# A Nanobody on the Helices of an AraC/XylS-Type Domain

A tyrosine stands on one of the target's helices beside an alanine, offering a binder an aromatic ring next to an accessible stretch of backbone. The target is an HTH araC/xylS-type domain-containing protein from an Acidobacteriota bacterium, and the binder is a 114-residue nanobody.

Target sequence: MDRRIHTAISLIERQLHAELSLEEIARAVNLSPSRFCHLFKAAMGLPPAQYFKALRLSQAKKLLETSMLNIKQIMSRVGIKDKSHFSREFKRAYGLTPKQYRASYPLERAGEQAVSAAVAATANK

Starting nanobody: DVQLQESGGGLVQAGGSLRLSCAASGSILSFFLVGWWRQAPGKEREFVARIESNGRISLADSVKGRFTISIDSAENTLALQMNRLKPEDTAVYYCFALDWKPYWGQGTQVTVSS

The two are predicted to dock like this:
């Protein structure tokens, strides 16, 4: 992976709560916005804007699974300001709103763990 | 920490078919997306196909109608069926998954002879 893209990913992850622009990230790694988008897509498989969105939603999902943070705290941690937008995008990605996801997680995970244990014996070994 | 392992690459004549597979150590269905990228000699890595967690499939224009991407949930594998292969499809093919961070496989070589 290009060292400048690795640096950009680290910056994005550390500053997820911030409103970093594409221009700011590209400048931080000494690239034009156009060259940055091209190199980033080649290295990461996504354009930077789509990567931001995916990372925020994926980290929100992990926080819903592993923490006691409320929805507002999760949004702040991952840099999402609009609750309605968050709910809509999260549901589009995972099939449930964040509230629904947290409410159903212990039951879904318990069933998933039972099936996963059987599958893990055959698929992950 | 997710590990991805590709298989199924090899040498095939133009017009032929290959099926690539990617085994994951974590549940593929839980990822935000999974997909295939490829890198030809002297070229930048390019998008081939992906499946998002909502089931949406996207394919590069250059492979539409020839390639099919799928998930086998029972085997926890991502597959790429490649039909009507062309010399231009020669590349290293990488499995990619995005969860809370990105994960790449090591790649598998596909060589299409004319």
């Amino acid at each position: 992976m290009d060292r400048r893209i690795h640096t950009a990913i680290s910056l994005i992850e550390r500053q997820l709560h911030a409103e970093l622009s594409l221009e700011e990230i590209a400048r931080a790694v000494n690239l034009s916005p156009s060259r940055f988008c091209h190199l980033f897509k080649a290295a990461m498989g996504l354009p930077p804007a789509q990567y931001f969105k995916a990372l925020r939603l994926s980290q929100a999902k992990k926080l819903l699974e592993t923490s006691m943070l409320n929805i507002k705290q999760i949004m702040s941690r991952v840099g999402i300001k609009d609750k309605s937008h968050f709910s809509r995008e999260f549901k589009r990605a995972y099939g449930l709103t964040p509230k629904q996801y947290r409410a159903s997680y212990p039951l879904e995970r318990a069933g998933e763990q039972a099936v996963s244990a059987a599958v893990a014996a055959t698929a992950n070994k | 920490d997710v590990q991805l392992q590709e298989s199924g690459g090899g040498l095939v004549q133009a017009g032929g078919s290959l099926r690539l597979s990617c085994a994951a150590s974590g549940s593929i269905l839980s990822f935000f997306l999974v997909g295939w990228w490829r890198q030809a000699p002297g070229k930048e890595r390019e998008f081939v196909a992906r499946i998002e967690s909502n089931g949406r499939i996207s394919l590069a224009d250059s492979v539409k109608g020839r390639f099919t991407i799928s998930i086998d949930s029972a085997e926890n594998t991502l597959a790429l069926q490649m039909n009507r292969l062309k010399p231009e499809d020669t590349a290293v093919y990488y499995c990619f998954a995005l969860d809370w961070k990105p994960y790449w496989g090591q790649g598998t070589q596909v060589t299409v002879s004319s």

Numbering is sequential along each chain and follows no antibody scheme. The tyrosine is target Tyr94, which meets the binder's CDR2 loop. CDR1 lies against target Ala54, Leu57 and Ala93, while CDR3 reaches from Met44 to Lys62.

All structures and outcomes here are computed, and none has experimental confirmation. Each step makes one substitution in the parent, the best design so far.

## CDR3 near target Glu13 and Met44

Changing binder Pro102 to Ser seems to do nothing for predicted binding. The proline only grazes target Glu13 and Tyr51, whereas serine hydrogen-bonds to Glu13 through both backbone and side chain. These bonds may merely replace ones made with water. The parent keeps its proline.

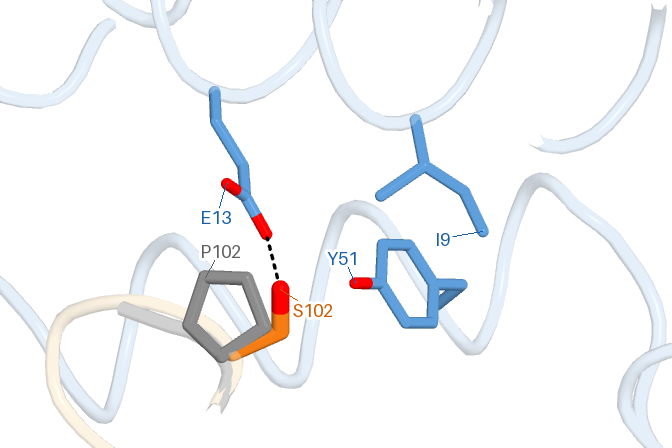
Pro102 to Ser, with the old binder laid onto the new pose: the old side chain is gray, the new one orange, and target Ile9, Glu13 and Tyr51 blue. Dashes in these pictures mark polar contacts in a single prediction; the text goes by what most predictions agree on, which may be fewer bonds.

According to the model, binder Phe96 to Ile likely diminishes binding. The ring rests on target Met44, but the shorter, branched isoleucine finds no lasting partner, and binder Phe32 also loses contact with target Leu57. The ring's reach may help seat the binder, and Phe96 stays.

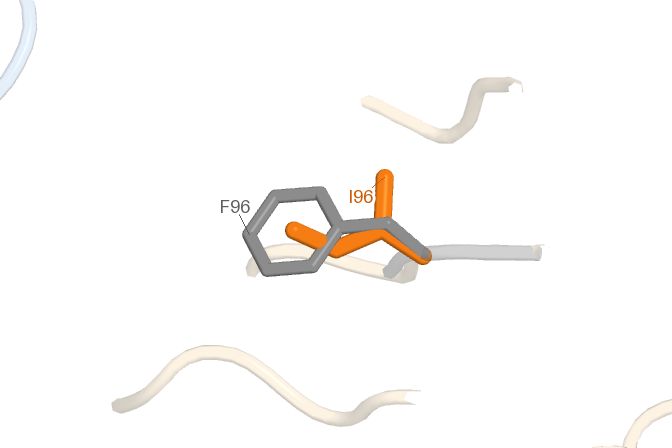
Phe96 to Ile, with the old binder laid onto the new pose and no target residue close enough to draw.

## CDR1 and the flanking loops

Binder Phe32 to Tyr registers as a predicted affinity gain and gives a new parent. Both rings lie against target Ala54, Leu57 and Ala93, a nonpolar patch. No hydrogen bond to the target appears for the added hydroxyl, so the contacts leave the gain unexplained.

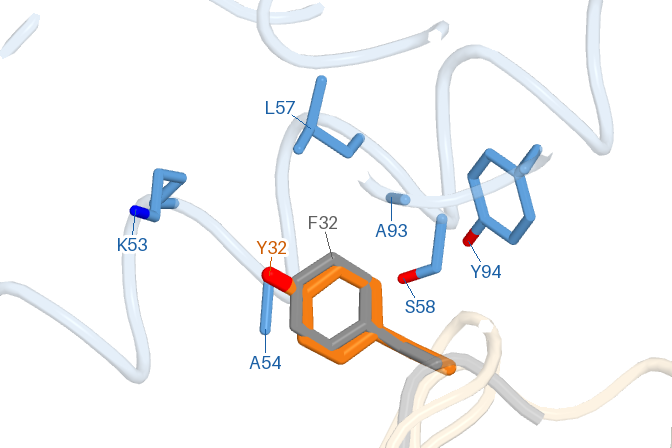
Phe32 to Tyr among target Ala54, Leu57, Ser58, Ala93 and Tyr94.

With Tyr32 in place, the Pro102 to Ser form of the binder is predicted to grip about as tightly as the parent. Serine again trades glancing contact with target Glu13 and Tyr51 for hydrogen bonds to Glu13, and it is not adopted.

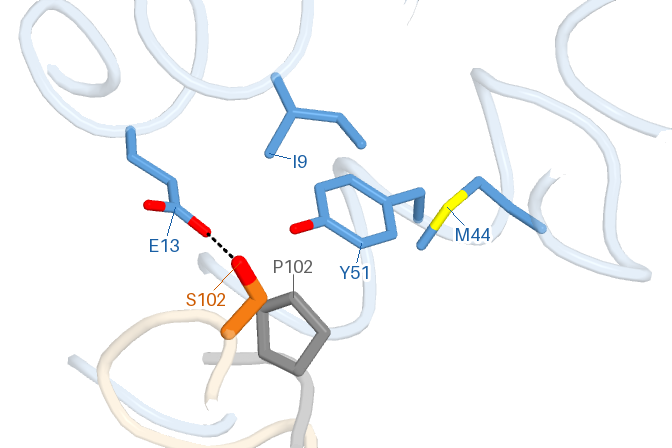
Pro102 to Ser near target Ile9, Glu13, Met44 and Tyr51.

The binder bearing Leu33 to Phe is expected to stick better than the parent. Leucine only brushes target Leu46, while the larger ring settles against it, and neighboring binder Tyr32 gains contact with target Tyr94. Fuller nonpolar packing along CDR1 may contribute to the gain. Phe33 is carried forward.

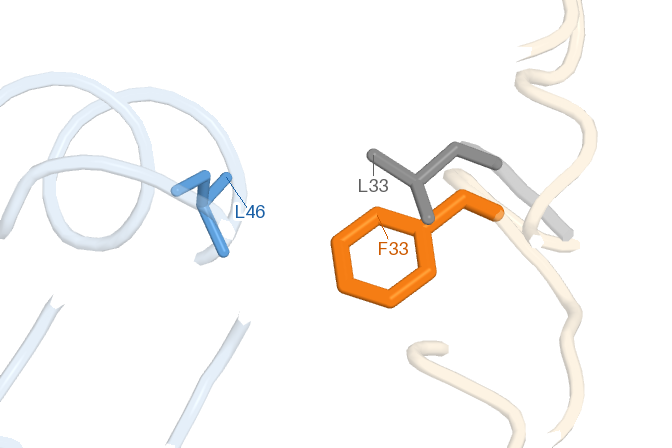
Leu33 to Phe beside target Leu46.

For binder Ser53 to Ile, modelled binding parallels that of the parent. Serine hydrogen-bonds to the backbone of target Ala93 and leans on Tyr94; isoleucine gives up the bond and packs against both. Binder Phe33 gains target Tyr51, but binder Tyr32 loses Tyr94, and binder Glu44 loses its bond to the backbone of target Asp2. The exchanges appear to cancel, and Ser53 stays.

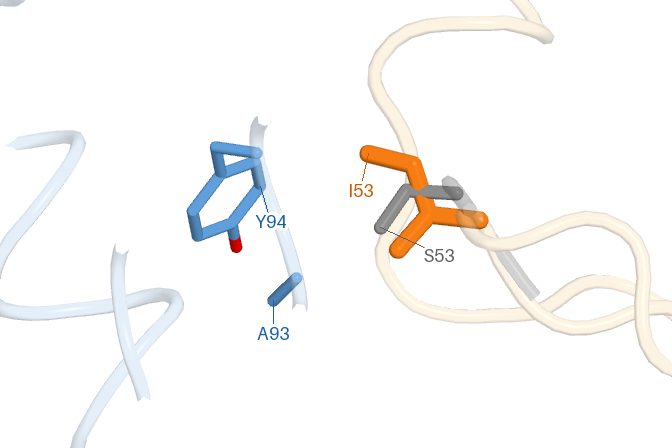
Ser53 to Ile beside target Ala93 and Tyr94.

## CDR3 along the helix bearing target Gln59

Changing binder Trp100 to Gly seems to help predicted binding. Tryptophan lies across target Gln59 and Lys62, with a backbone hydrogen bond to Gln59. Glycine sheds the packing, keeps that bond and adds a backbone bond to target Ser58. Binder Asp99 exchanges its own bond to Ser58 for a salt bridge with Lys62, and binder Phe33 gains contact with target Tyr51.

Glycine has no side chain and allows unusual backbone angles, so it plausibly lets the loop fit the helix more closely while freeing the lysine to pair. This variant becomes the parent.

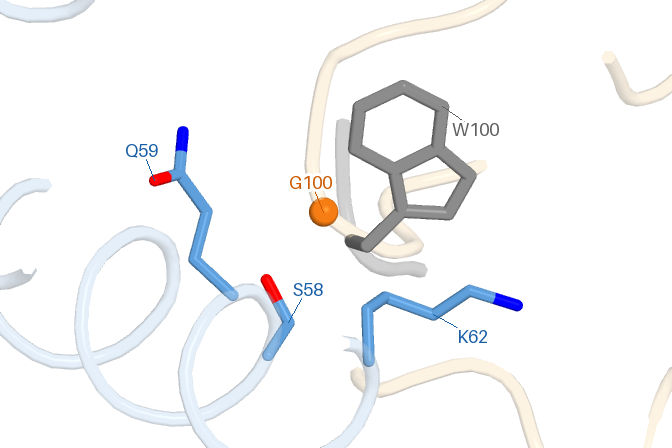
Trp100 to Gly beside target Ser58, Gln59 and Lys62.

## CDR2 and the rim of the site

From what the model says, binder Ser53 to Val likely has no effect on binding. Like isoleucine, valine replaces the hydrogen bond to target Ala93 with nonpolar contact and still touches Tyr94. Binder Phe33 also picks up target Ala54. The trade looks even, and the parent is unchanged.

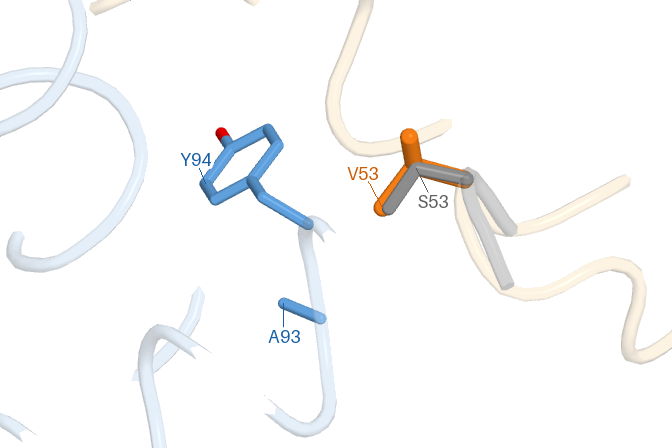
Ser53 to Val beside target Ala93 and Tyr94.

Binder Pro102 to Ser, now in the Gly100 loop, registers as neutral for computed affinity. Here proline rests against target Glu13, and serine hydrogen-bonds to it instead. Binder Lys101 gains contact with Glu13, as does binder Phe96 with target Met44. The additions bring no clear advantage, so proline remains.

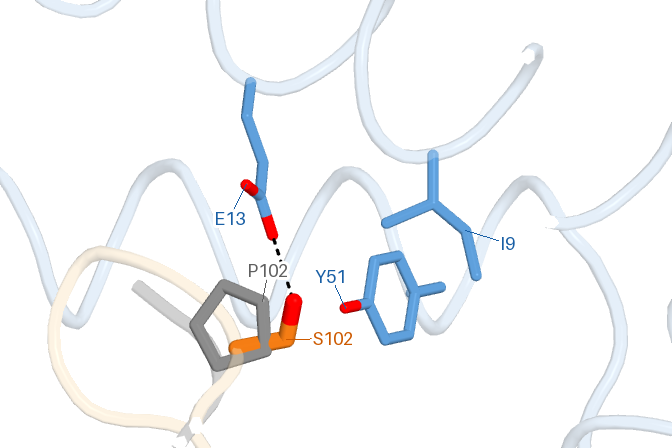
Pro102 to Ser near target Ile9, Glu13 and Tyr51.

The Arg56 to Ser form of the binder is predicted to hold the target about as tightly as the parent. Neither residue engages the target consistently, which probably explains why losing a long, charged side chain matters so little. Arg56 is retained.

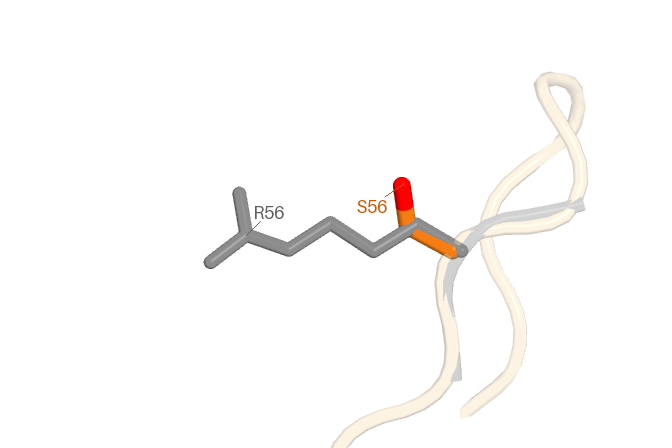
Arg56 to Ser, with no target residue near enough to draw.

With its own Ser58 changed to Thr, the binder is expected to stick about as well as the parent. This CDR2 position has no stable target partner with or without the extra methyl group, and it remains serine.

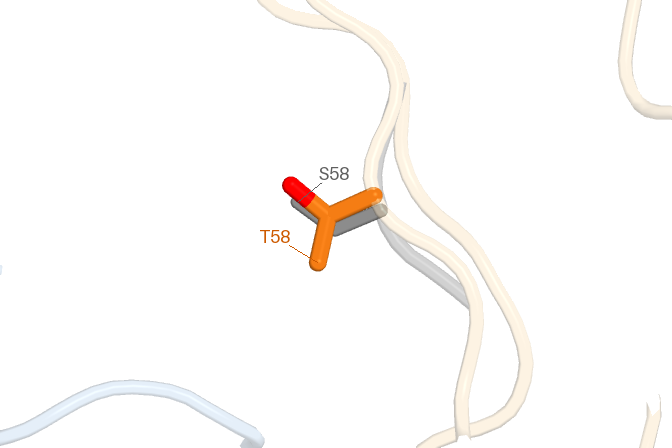
Binder Ser58 to Thr, with no target residue close enough to show.

## The loops facing target Tyr51 through Lys62

Modelled binding for binder Ser30 to Gly matches that of the parent. Both residues hydrogen-bond to target Lys61 through their backbone, so the serine side chain appears dispensable. The substitution is not carried forward.

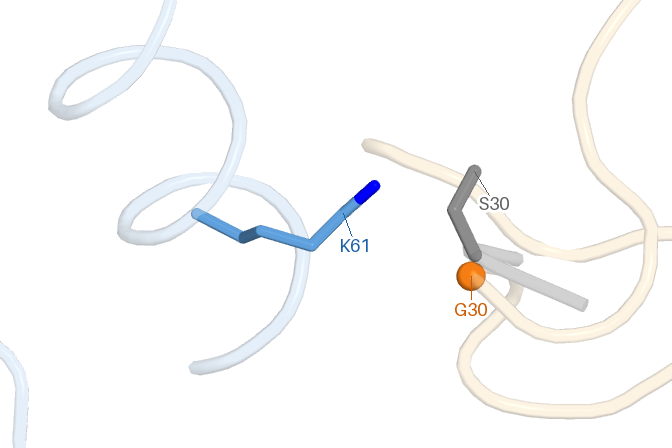
Ser30 to Gly beside target Lys61.

Changing binder Tyr32 to Trp seems to hurt predicted binding severely. In this parent, tyrosine touches target Ala54, Leu57, Ser58, Ala93 and Tyr94, and tryptophan keeps all but Ser58. That difference hardly accounts for so large a loss; the broader indole may fit poorly between the helices. Tyr32 stays.

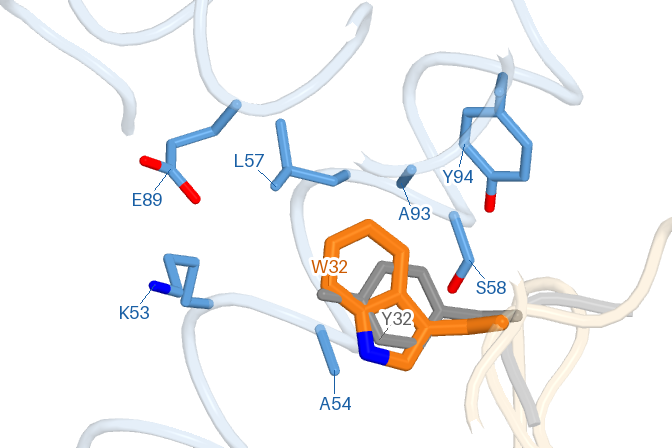
Tyr32 to Trp among target Ala54, Leu57, Ser58, Glu89, Ala93 and Tyr94.

The model suggests that binder Phe33 to Met leaves binding about the same. The ring, which in this parent rests on target Tyr51, gives way to a flexible chain that only skims Leu46 and Ala54. An aromatic residue thus seems unnecessary, and packing alone cannot explain the earlier advantage over leucine. The parent keeps Phe33.

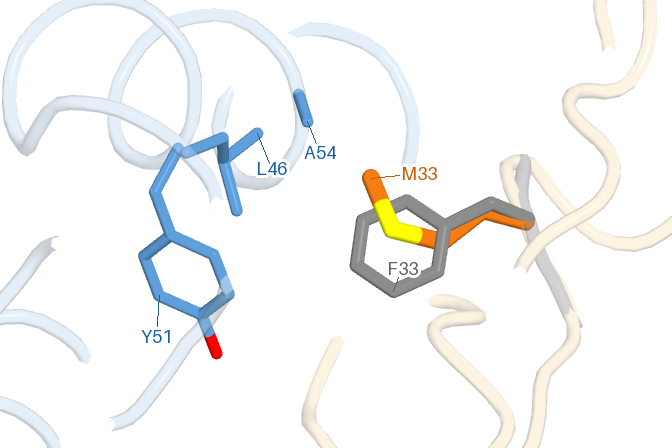
Phe33 to Met near target Leu46, Tyr51 and Ala54.

Binder Ser53 to Ala registers no clear change in predicted affinity. Alanine still touches target Tyr94 but lacks the hydroxyl that bonds to Ala93, and binder Phe33 loses target Tyr51. Since nothing replaces the hydrogen bond, it probably contributes little. Serine is kept.

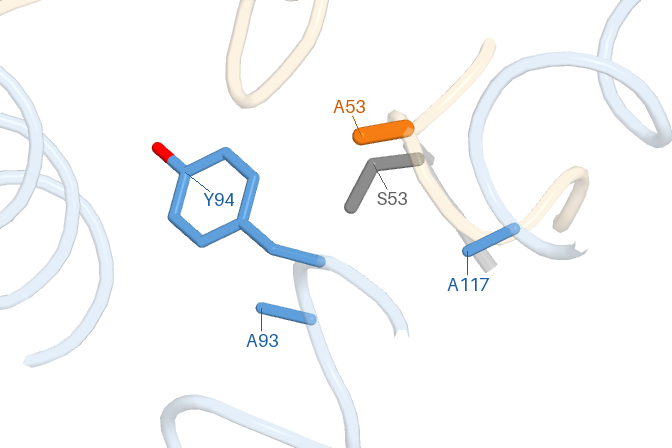
Ser53 to Ala near target Ala93, Tyr94 and Ala117.

The Tyr32 to Ala form of the binder is computed to grip about as tightly as the parent. The ring's broad packing shrinks to faint contact with target Ala54, Ser58 and Tyr94. The contacts do not explain this tolerance, given the earlier gain from tyrosine, but excess bulk appears costlier here than empty space. The parent stands.

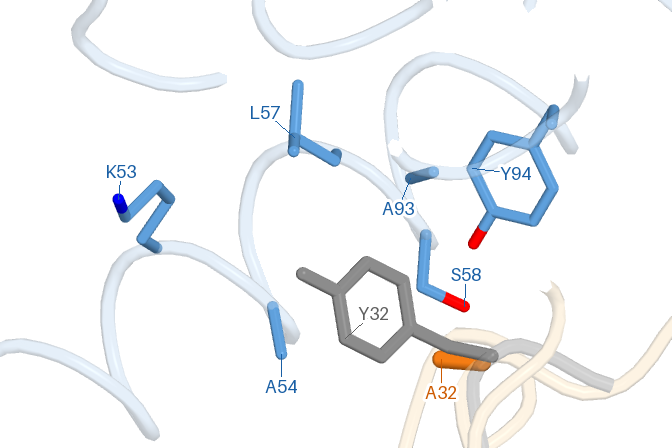
Tyr32 to Ala among target Ala54, Leu57, Ser58, Ala93 and Tyr94.

The binder bearing Gly100 to Leu is expected to stick far worse than the parent. Leucine lies on target Gln59 and Lys62, as tryptophan does, and glycine's backbone bonds to target Ser58 and Gln59 disappear. In CDR1, binder Ser30, Tyr32 and Phe33 lose target Lys61, Tyr94 and Tyr51, respectively.

Binder Phe33 regains target Leu46, binder Asp99 bonds again to target Ser58, and binder Asn54 bonds to the backbone of target Arg92, but these do not compensate. Bulk at position 100 seems to disturb the fit well beyond its own loop. Glycine stays.

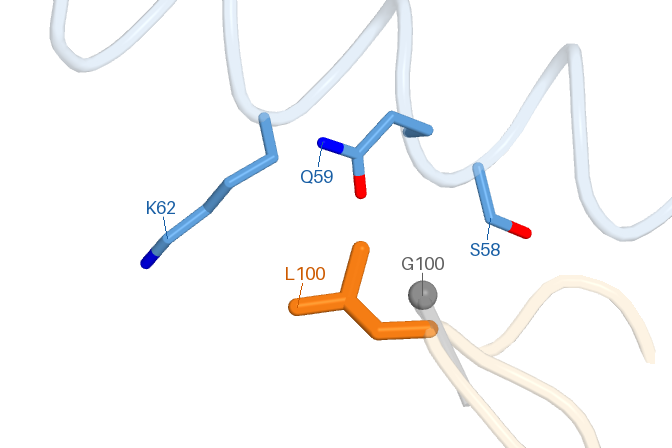
Gly100 to Leu beside target Ser58, Gln59 and Lys62.

## The whole interface

The best design combines Phe32 to Tyr, Leu33 to Phe and Trp100 to Gly. It is predicted to bind far better than the starting nanobody, and its interface is modelled with confidence.

Final nanobody: DVQLQESGGGLVQAGGSLRLSCAASGSILSFYFVGWWRQAPGKEREFVARIESNGRISLADSVKGRFTISIDSAENTLALQMNRLKPEDTAVYYCFALDGKPYWGQGTQVTVSS

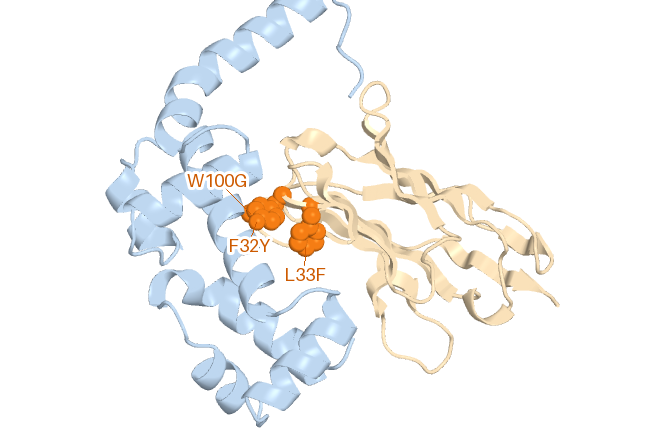
The final complex, with the target pale blue, the binder pale orange and the side chains that differ from the start as orange spheres.

The binder's framework also takes part, although no step tests it. Its Trp37 meets target Ala43 and Met44, its Glu44 and Arg45 engage the target's amino terminus, and its Phe47 joins Arg50 of CDR2 at target Gly45.

The predictions favor an interface carried by close backbone contact in CDR3 and nonpolar packing in CDR1. In CDR3, that means glycine at 100 bonding to target Ser58 and Gln59, and phenylalanine over isoleucine at 96. Alongside them, binder Asp99 pairs with target Lys61 and Lys62, and binder Leu98 covers target Tyr51, Ala54 and Leu55. In CDR1, they favor tyrosine over phenylalanine at 32 and phenylalanine over leucine at 33, though alanine and methionine, respectively, serve about as well.

Binder positions 30, 53, 56, 58 and 102 tolerate the substitutions tried, even those that add or remove hydrogen bonds. The largest predicted penalties, and the choices to avoid, come with added bulk: tryptophan at 32 and leucine at 100.